Interviewer: The target is a bacterial luciferase-like domain-containing protein: MFYYLTEDRRQAEELLVEVVSPTLGRSVELLRERLLIGTPAECAEKLTRLQAAGVQRVFLWPVEDETSQLVRFHEQVLPQLPS

The starting antibody Fv, numbered sequentially along each chain, is: VH: EVQLVESGGGLVQPGGSLRLSCAASGFTISSSYMSWVRQAPGKGLEWVSVIFKSGHTFYADSVKGRFTISRHNSKNTLYLQMNSLRAEDTAVYYCARDADENDVWGQGTTVTVSS VL: DIVMTQSPSFLSASVGDRVTITCRASQGVSSYVAWYQQKPGKAPKLLIYAASRLGSGVPSRFSGSGSGTEFTLTISSLQPEDFATYYCQQYYDYQQVTFGQGTKLEIK

This is the structural model for those sequences.
Amino acid sequence: MFYYLTEDRRQAEELLVEVVSPTLGRSVELLRERLLIGTPAECAEKLTRLQAAGVQRVFLWPVEDETSQLVRFHEQVLPQLPS
Amino acid sequence: EVQLVESGGGLVQPGGSLRLSCAASGFTISSSYMSWVRQAPGKGLEWVSVIFKSGHTFYADSVKGRFTISRHNSKNTLYLQMNSLRAEDTAVYYCARDADENDVWGQGTTVTVSS
Amino acid sequence: DIVMTQSPSFLSASVGDRVTITCRASQGVSSYVAWYQQKPGKAPKLLIYAASRLGSGVPSRFSGSGSGTEFTLTISSLQPEDFATYYCQQYYDYQQVTFGQGTKLEIK
């Protein structure tokens, strides 16, 4: 699952248009709902819903800025997940 | 000292064309999300168009195919080319730098489409 | 397109009153709602972004709340300079930004 943590919605939308939609060959409308591109809280909510639905593993791929995005995910998303 | 100044508004007949300019100072337009927003007399705000930092452009359905947003980076200027103008395009046109905490708007330029 | 519907369209209140304006989105927009103030003859000015965060230089009597489809702007103690028209805006779909129809606030 592609992810990118940002507080800047316009940046999130630009990544969907410029990178993610062309790479996956899917519409931005579909990807906006399904991917982890947004705030840490939005990403934690989506992951919590997946866990409640029985998903046990999710493979994560940062769209850009790999090192900083891994750190942000660890610091800002993981603490918000249920145990 | 961030500033946007629109120009190029005026009176034009239906079916005519007009090009609006928006000169930016204090920031670089190519590093920003830039938009046009219009307001018909006595009406609310209507989003018209955006240009992304990457150069991708999007339009409201009401203007798609008739209006073109563009920029000239060395002049630090945003443009709106308006073709096939209709009476309902009559409005004050604002250019804006879209940002969360620190938006910037121009004073607006008036476009009147009338016979 | 995501339709933003404001209520009320018109509001009259006294200095010192608590004023609440609501905005409803036709589909979920997460927290990507902004509120703008526009005074007669002037360009709009950002008050609130991300549903609840104050724009730069905005007085603390302005606050916002909501997520999903329902959002509110609150002025805790109305001042004479708050006479204006207020607009909500969704930027969840930044390829098709939409504004609410506006709420005109008059001071009694």
């Amino acid at each position: 699952m592609f992810y990118y943590l940002t507080e800047d919605r316009r940046q999130a939308e630009e990544l969907l248009v410029e990178v993610v939609s062309p790479t996956l060959g899917r519409s931005v409308e579909l990807l906006r709902e399904r991917l982890l591109i947004g705030t840490p809280a939005e990403c934690a909510e989506k992951l919590t819903r997946l866990q409640a639905a029985g998903v046990q593993r999710v493979f994560l791929w940062p769209v850009e800025d790999e090192t900083s995005q891994l750190v942000r995910f660890h610091e800002q998303v993981l603490p918000q997940l249920p145990s | 000292e961030v500033q946007l100044v629109e120009s190029g508004g005026g009176l034009v007949q239906p079916g005519g064309s007009l090009r609006l300019s928006c000169a930016a100072s204090g920031f670089t337009i190519s590093s920003s999300y830039m938009s046009w927003v219009r307001q018909a007399p006595g009406k609310g705000l209507e989003w018209v168009s955006v240009i992304f930092k990457s150069g991708h452009t999007f339009y409201a359905d009401s203007v798609k195919g008739r209006f073109t947003i563009s920029r000239h980076n060395s002049k630090n200027t945003l443009y709106l080319q308006m073709n096939s103008l209709r009476a309902e395009d009559t409005a004050v046109y604002y250019c804006a730098r879209d940002a969360d905490e620190n938006d910037v708007w121009g004073q607006g330029t008036t476009v009147t489409v009338s016979s | 397109d995501i339709v933003m519907t404001q209520s009320p369209s018109f509001l009259s209140a006294s200095v010192g009153d608590r004023v609440t304006i609501t905005c409803r989105a036709s589909q979920g927009v997460s927290s990507y709602v902004a509120w703008y103030q526009q005074k007669p003859g002037k360009a709009p000015k950002l008050l609130i972004y991300a549903a609840s965060r104050l724009g730069s230089g905005v007085p603390s009597r302005f606050s916002g709340s909501g997520s999903g489809t329902e959002f509110t702007l609150t002025i805790s103690s109305l001042q004479p300079e708050d006479f204006a028209t207020y607009y909500c805006q969704q930027y969840y779909d930044y390829q098709q930004v939409t504004f609410g129809q506006g709420t005109k606030l008059e001071i009694k």

How does it sit?

Designer: Mostly against charged helices. All structures and binding effects here are computational predictions, not measurements. I label antibody residues VH or VL; the rest are the target's. VH Tyr33 and CDR-H2 cover Glu14, Val17 and Glu18, while VH Asp100 pairs with Arg10. VL tyrosines surround Arg9 and Arg10.

Interviewer: Do VL Arg53 to Thr and VL Tyr92 to Ser make a stronger binder?

Designer: No, a far weaker one is predicted, with no reliable placement. VL Arg53 pairs with Glu7, while VL Tyr92 lies against Arg9 and Arg32 and hydrogen-bonds to Glu33. Serine probably cannot fill that space, though both substitutions may contribute.

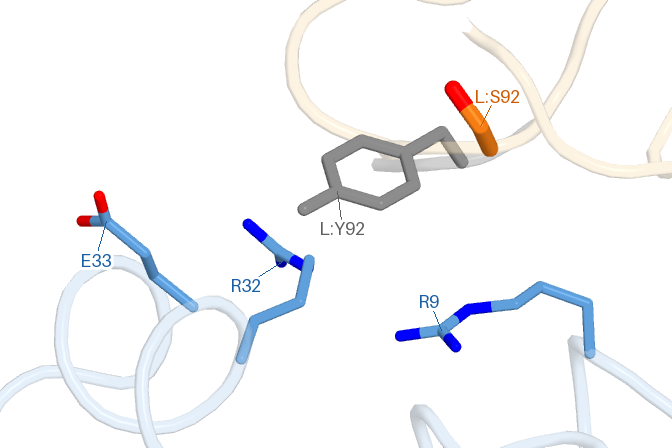
VL Tyr92 to Ser near Arg9, Arg32 and Glu33, with the old side chain gray, the new orange and target residues blue. The close-ups each come from a single predicted structure, whose polar contacts are dashed; a bond that most other predictions lack is treated as absent in the text.

Interviewer: Are VH Asp98 to Tyr and VL Tyr92 to Trp an upgrade or a downgrade?

Designer: A large predicted downgrade, without a dependable pose. Bulkier rings may crowd Arg10, which VH Asp98 touches, or the space between Arg9 and Arg32.

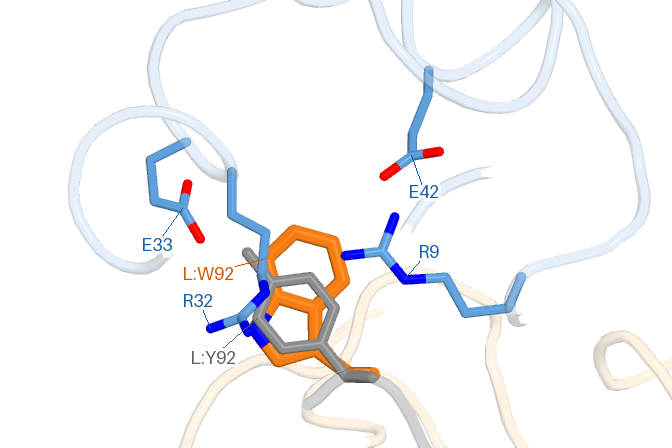
VL Tyr92 to Trp near Arg9, Arg32, Glu33 and Glu42.

Interviewer: How would VL Tyr32 to Phe and VL Arg53 to Asn change the interaction?

Designer: Hardly at all, in the prediction. Phenylalanine still touches Arg9 and Glu42 but lacks the hydroxyl that bonds to Glu42, and the Glu7 salt bridge disappears. Both links look dispensable. We keep the starting design as incumbent.

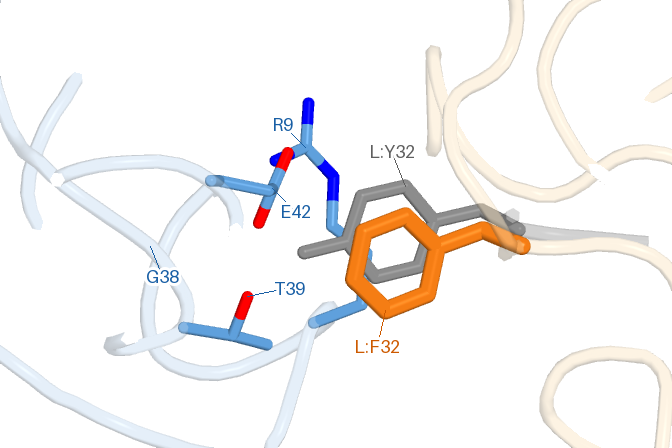
VL Tyr32 to Phe near Arg9, Thr39 and Glu42.

Interviewer: Do VH Phe58 to Met and VH Asp100 to Asn improve binding?

Designer: No, predicted binding worsens. Methionine still meets Val17, but neutral asparagine reduces the Arg10 salt bridge to a hydrogen bond. VH Asp98 takes over the pairing, yet VL Tyr91 loses Arg10 and CDR-H2 loosens, suggesting imperfect compensation.

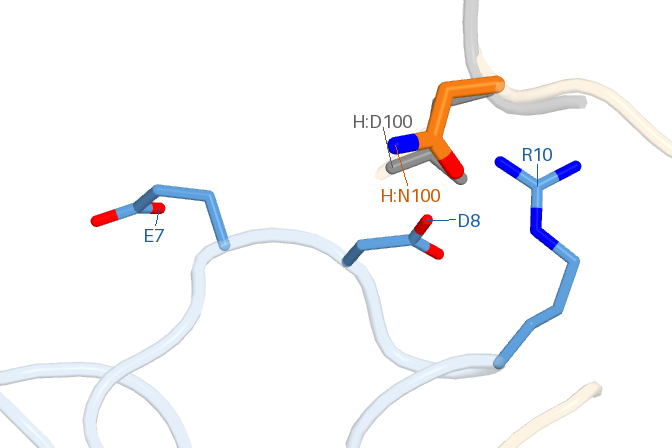
VH Asp100 to Asn near Glu7, Asp8 and Arg10.

Interviewer: Would VH Phe52 to Tyr and VL Gln95 to Tyr make it stick better?

Designer: No, it is expected to stick far worse, and its position becomes uncertain. Both original residues touch Val17, and VH Phe52 also meets Glu14. The larger replacements may crowd that patch.

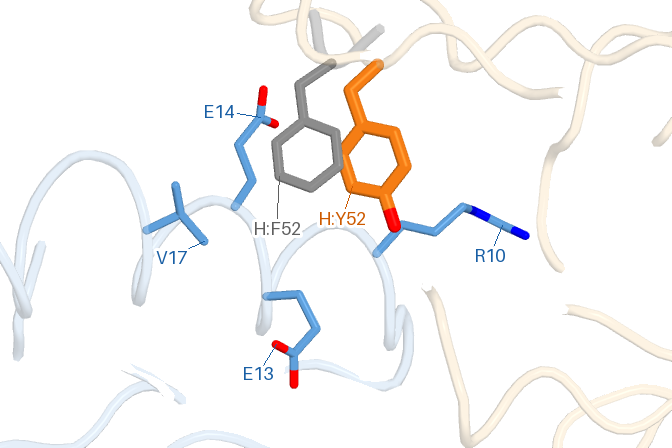
VH Phe52 to Tyr near Glu13, Glu14 and Val17.

Interviewer: Is the variant with VL Tyr32 to Trp and VL Arg53 to Gly a stronger binder?

Designer: Yes, it is predicted stronger and becomes the incumbent. Tryptophan keeps the Arg9 contact and Glu42 hydrogen bond while reaching Thr39. Glycine gives up Glu7. The broader ring is a plausible explanation, though this step doesn't isolate it.

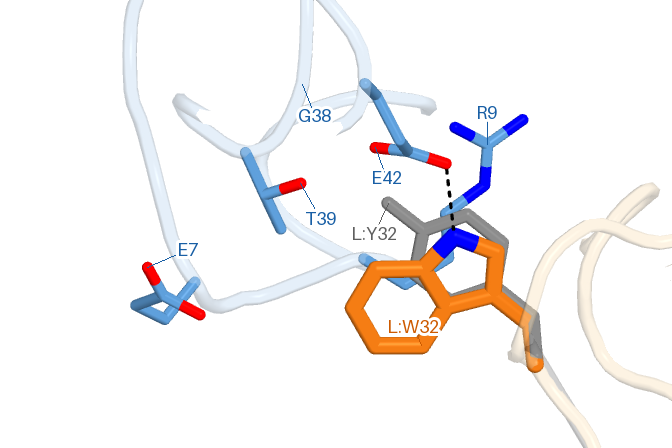
VL Tyr32 to Trp near Arg9, Thr39 and Glu42.

Interviewer: VL Tyr91 to Met with VL Asp93 to Glu: upgrade or downgrade?

Designer: A predicted downgrade. Methionine still touches Arg9 and Arg10, and glutamate keeps the Arg32 salt bridge, so the contacts don't explain it. Perhaps arginines sit better against a flat ring.

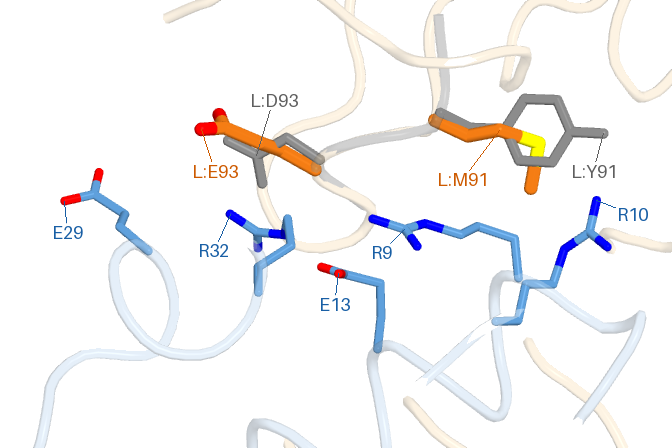
VL Tyr91 to Met and VL Asp93 to Glu near Arg9, Arg10 and Arg32.

Interviewer: How would VH Asp98 to Asn and VL Tyr91 to Val affect things?

Designer: They would sharply weaken predicted binding, leaving no credible pose. Both original residues touch Arg10, so removing a negative charge and a ring together may leave it poorly supported.

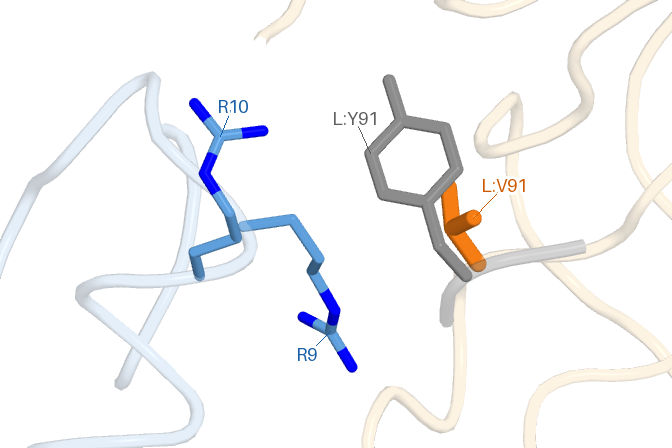
VL Tyr91 to Val near Arg9 and Arg10.

Interviewer: Do VH Tyr33 to Phe and VH Phe52 to Val improve binding?

Designer: No, computed binding is far worse, with no settled arrangement. Phenylalanine cannot make VH Tyr33's hydrogen bond to Glu14, and valine offers less surface to Glu14 and Val17. Either could matter.

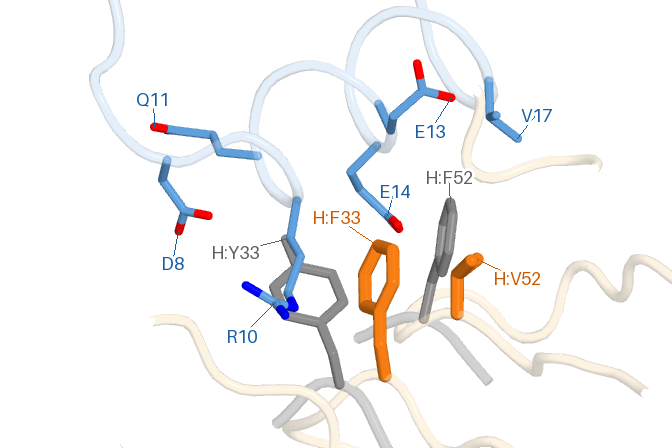
VH Tyr33 to Phe and VH Phe52 to Val near Arg10, Glu14 and Val17.

Interviewer: Does it hold on better with VL Tyr91 to Leu and VL Gln95 to Glu?

Designer: No, far worse in the prediction. Leucine keeps Arg9 but loses Arg10. VL Gln95 touches Val17 and hydrogen-bonds to Glu13 in the incumbent; glutamate does neither, possibly repelled by Glu13. Neighboring contacts shift too.

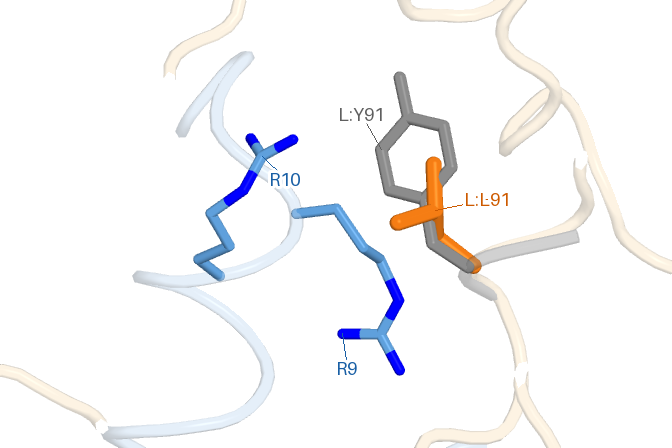
VL Tyr91 to Leu near Arg9 and Arg10.

Interviewer: Do VH Phe52 to His and VL Trp32 to Gly give a stronger binder?

Designer: No, a much weaker one is expected, and it can't be placed reliably. Glycine removes the ring spanning Arg9, Thr39 and Glu42, while polar histidine may suit Val17 less well.

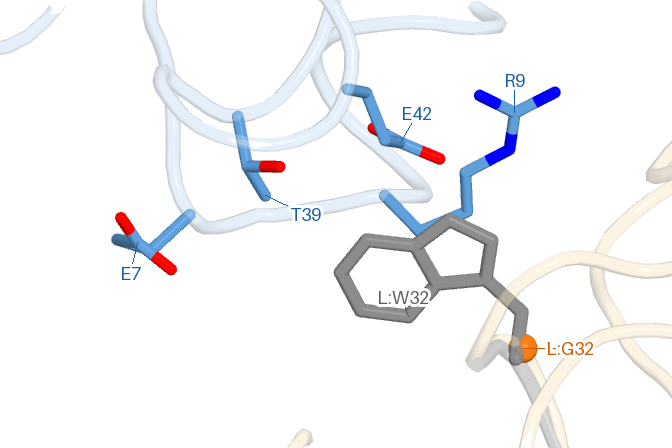
VL Trp32 to Gly, overlaid on the incumbent's pose, near Arg9, Thr39 and Glu42.

Interviewer: Are VH Phe58 to Ser and VL Asp93 to Lys an upgrade or a downgrade?

Designer: A predicted upgrade, and our new incumbent. VL Asp93 paired with Arg32 but sat near like-charged Glu13. Lysine pairs with Glu29 instead, despite lying against positive Arg32. Serine lets go of Val17, and VH Phe52 now meets Glu13. The charge swap or the extra room could be responsible.

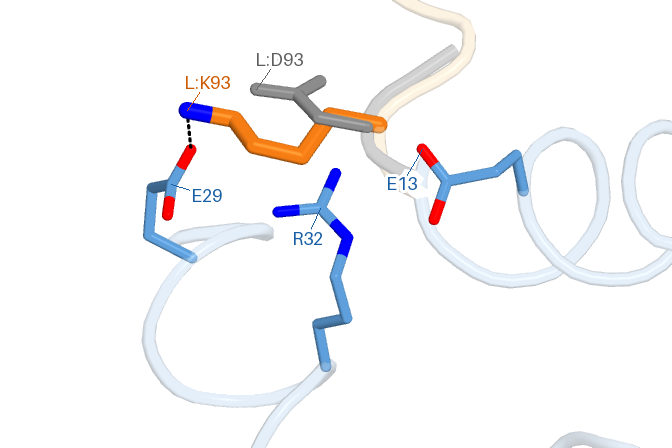
VL Asp93 to Lys near Glu13, Glu29 and Arg32.

Interviewer: How would VH Phe52 to Pro and VL Tyr91 to Arg change the interaction?

Designer: They would greatly weaken it in the prediction, with no trustworthy pose. Proline removes the ring against Glu13 and Glu14, and the new arginine probably faces repulsion from Arg9 and Arg10.

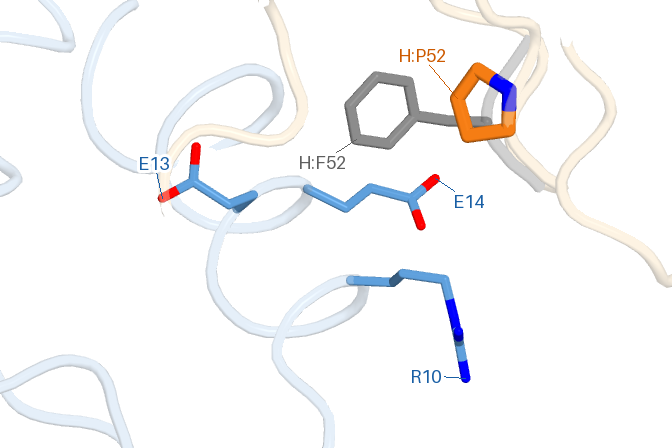
VH Phe52 to Pro near Arg10, Glu13 and Glu14.

Interviewer: Do VH Tyr33 to Pro and VH Phe52 to Gln improve binding?

Designer: No, modelled binding worsens. Proline keeps Arg10 but loses Glu14. Glutamine touches Glu14 and bonds to Arg10's backbone but loses Glu13, and VH Ser54's bond to Glu18 goes. The new contacts apparently cannot replace the rings.

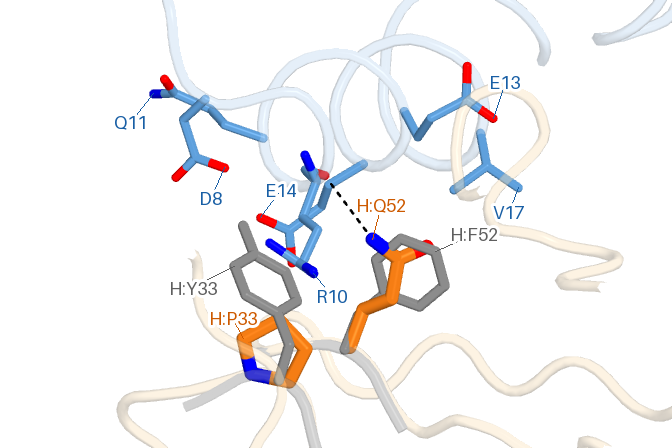
VH Tyr33 to Pro and VH Phe52 to Gln near Arg10, Glu13 and Glu14.

Interviewer: Would VH Tyr33 to Asp and VL Lys93 to Arg make it stick better?

Designer: No, it is predicted to stick less well. Arginine reproduces lysine's contacts, whereas aspartate keeps Arg10 but loses Glu14, as does VH Lys53's backbone. That points tentatively to the weakened hold on Glu14.

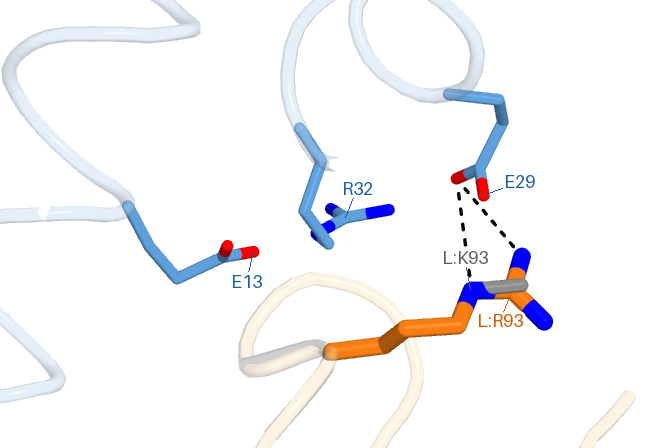
VL Lys93 to Arg near Glu13, Glu29 and Arg32.

Interviewer: Is the variant with VH Ser54 to Asn and VL Trp32 to Tyr stronger?

Designer: No, it is predicted weaker. Asparagine still bonds to Glu14 but no longer to Glu18, and tyrosine gives up Thr39. Either loss could count.

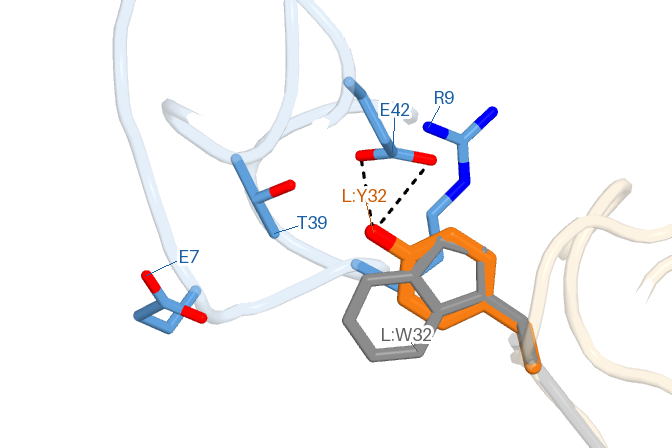
VL Trp32 to Tyr near Arg9, Thr39 and Glu42.

Interviewer: Which design comes out best?

Designer: The one carrying VH Phe58 to Ser, VL Tyr32 to Trp, VL Arg53 to Gly and VL Asp93 to Lys. Its predicted binding is far better than the start's, with moderate confidence in the interface. Its sequence is: VH: EVQLVESGGGLVQPGGSLRLSCAASGFTISSSYMSWVRQAPGKGLEWVSVIFKSGHTSYADSVKGRFTISRHNSKNTLYLQMNSLRAEDTAVYYCARDADENDVWGQGTTVTVSS VL: DIVMTQSPSFLSASVGDRVTITCRASQGVSSWVAWYQQKPGKAPKLLIYAASGLGSGVPSRFSGSGSGTEFTLTISSLQPEDFATYYCQQYYKYQQVTFGQGTKLEIK

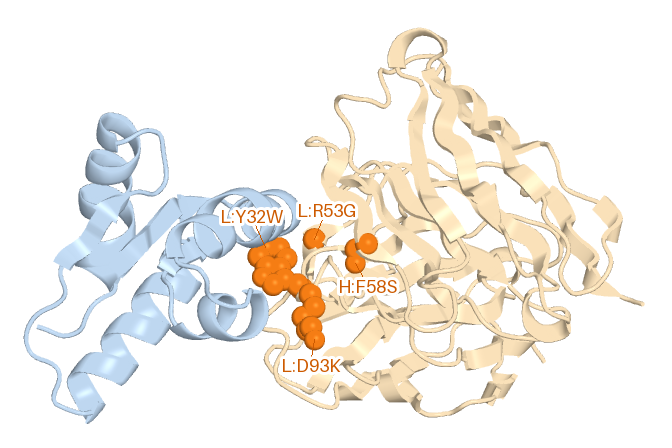
The final complex, with the target pale blue, the binder pale orange and side chains differing from the start as orange spheres.

Interviewer: What does this target want from a binder?

Designer: The predictions favor aromatic rings against its long charged side chains: VL Trp32, VL Tyr91 and VL Tyr92 around Arg9, and VH Tyr33 and VH Phe52 at Glu14. They favor acidic VH Asp98 and VH Asp100 by Arg10, small VH Ser54 bonding to Glu14 and Glu18, and positive VL Lys93 toward Glu29. VL Arg53 and VH Phe58 appear expendable. Since substitutions come in pairs, individual credit is uncertain, but the predictions argue against shrinking the central rings, enlarging VH Phe52 or VL Tyr92, and placing positive charge at VL 91 or negative charge at VL 95.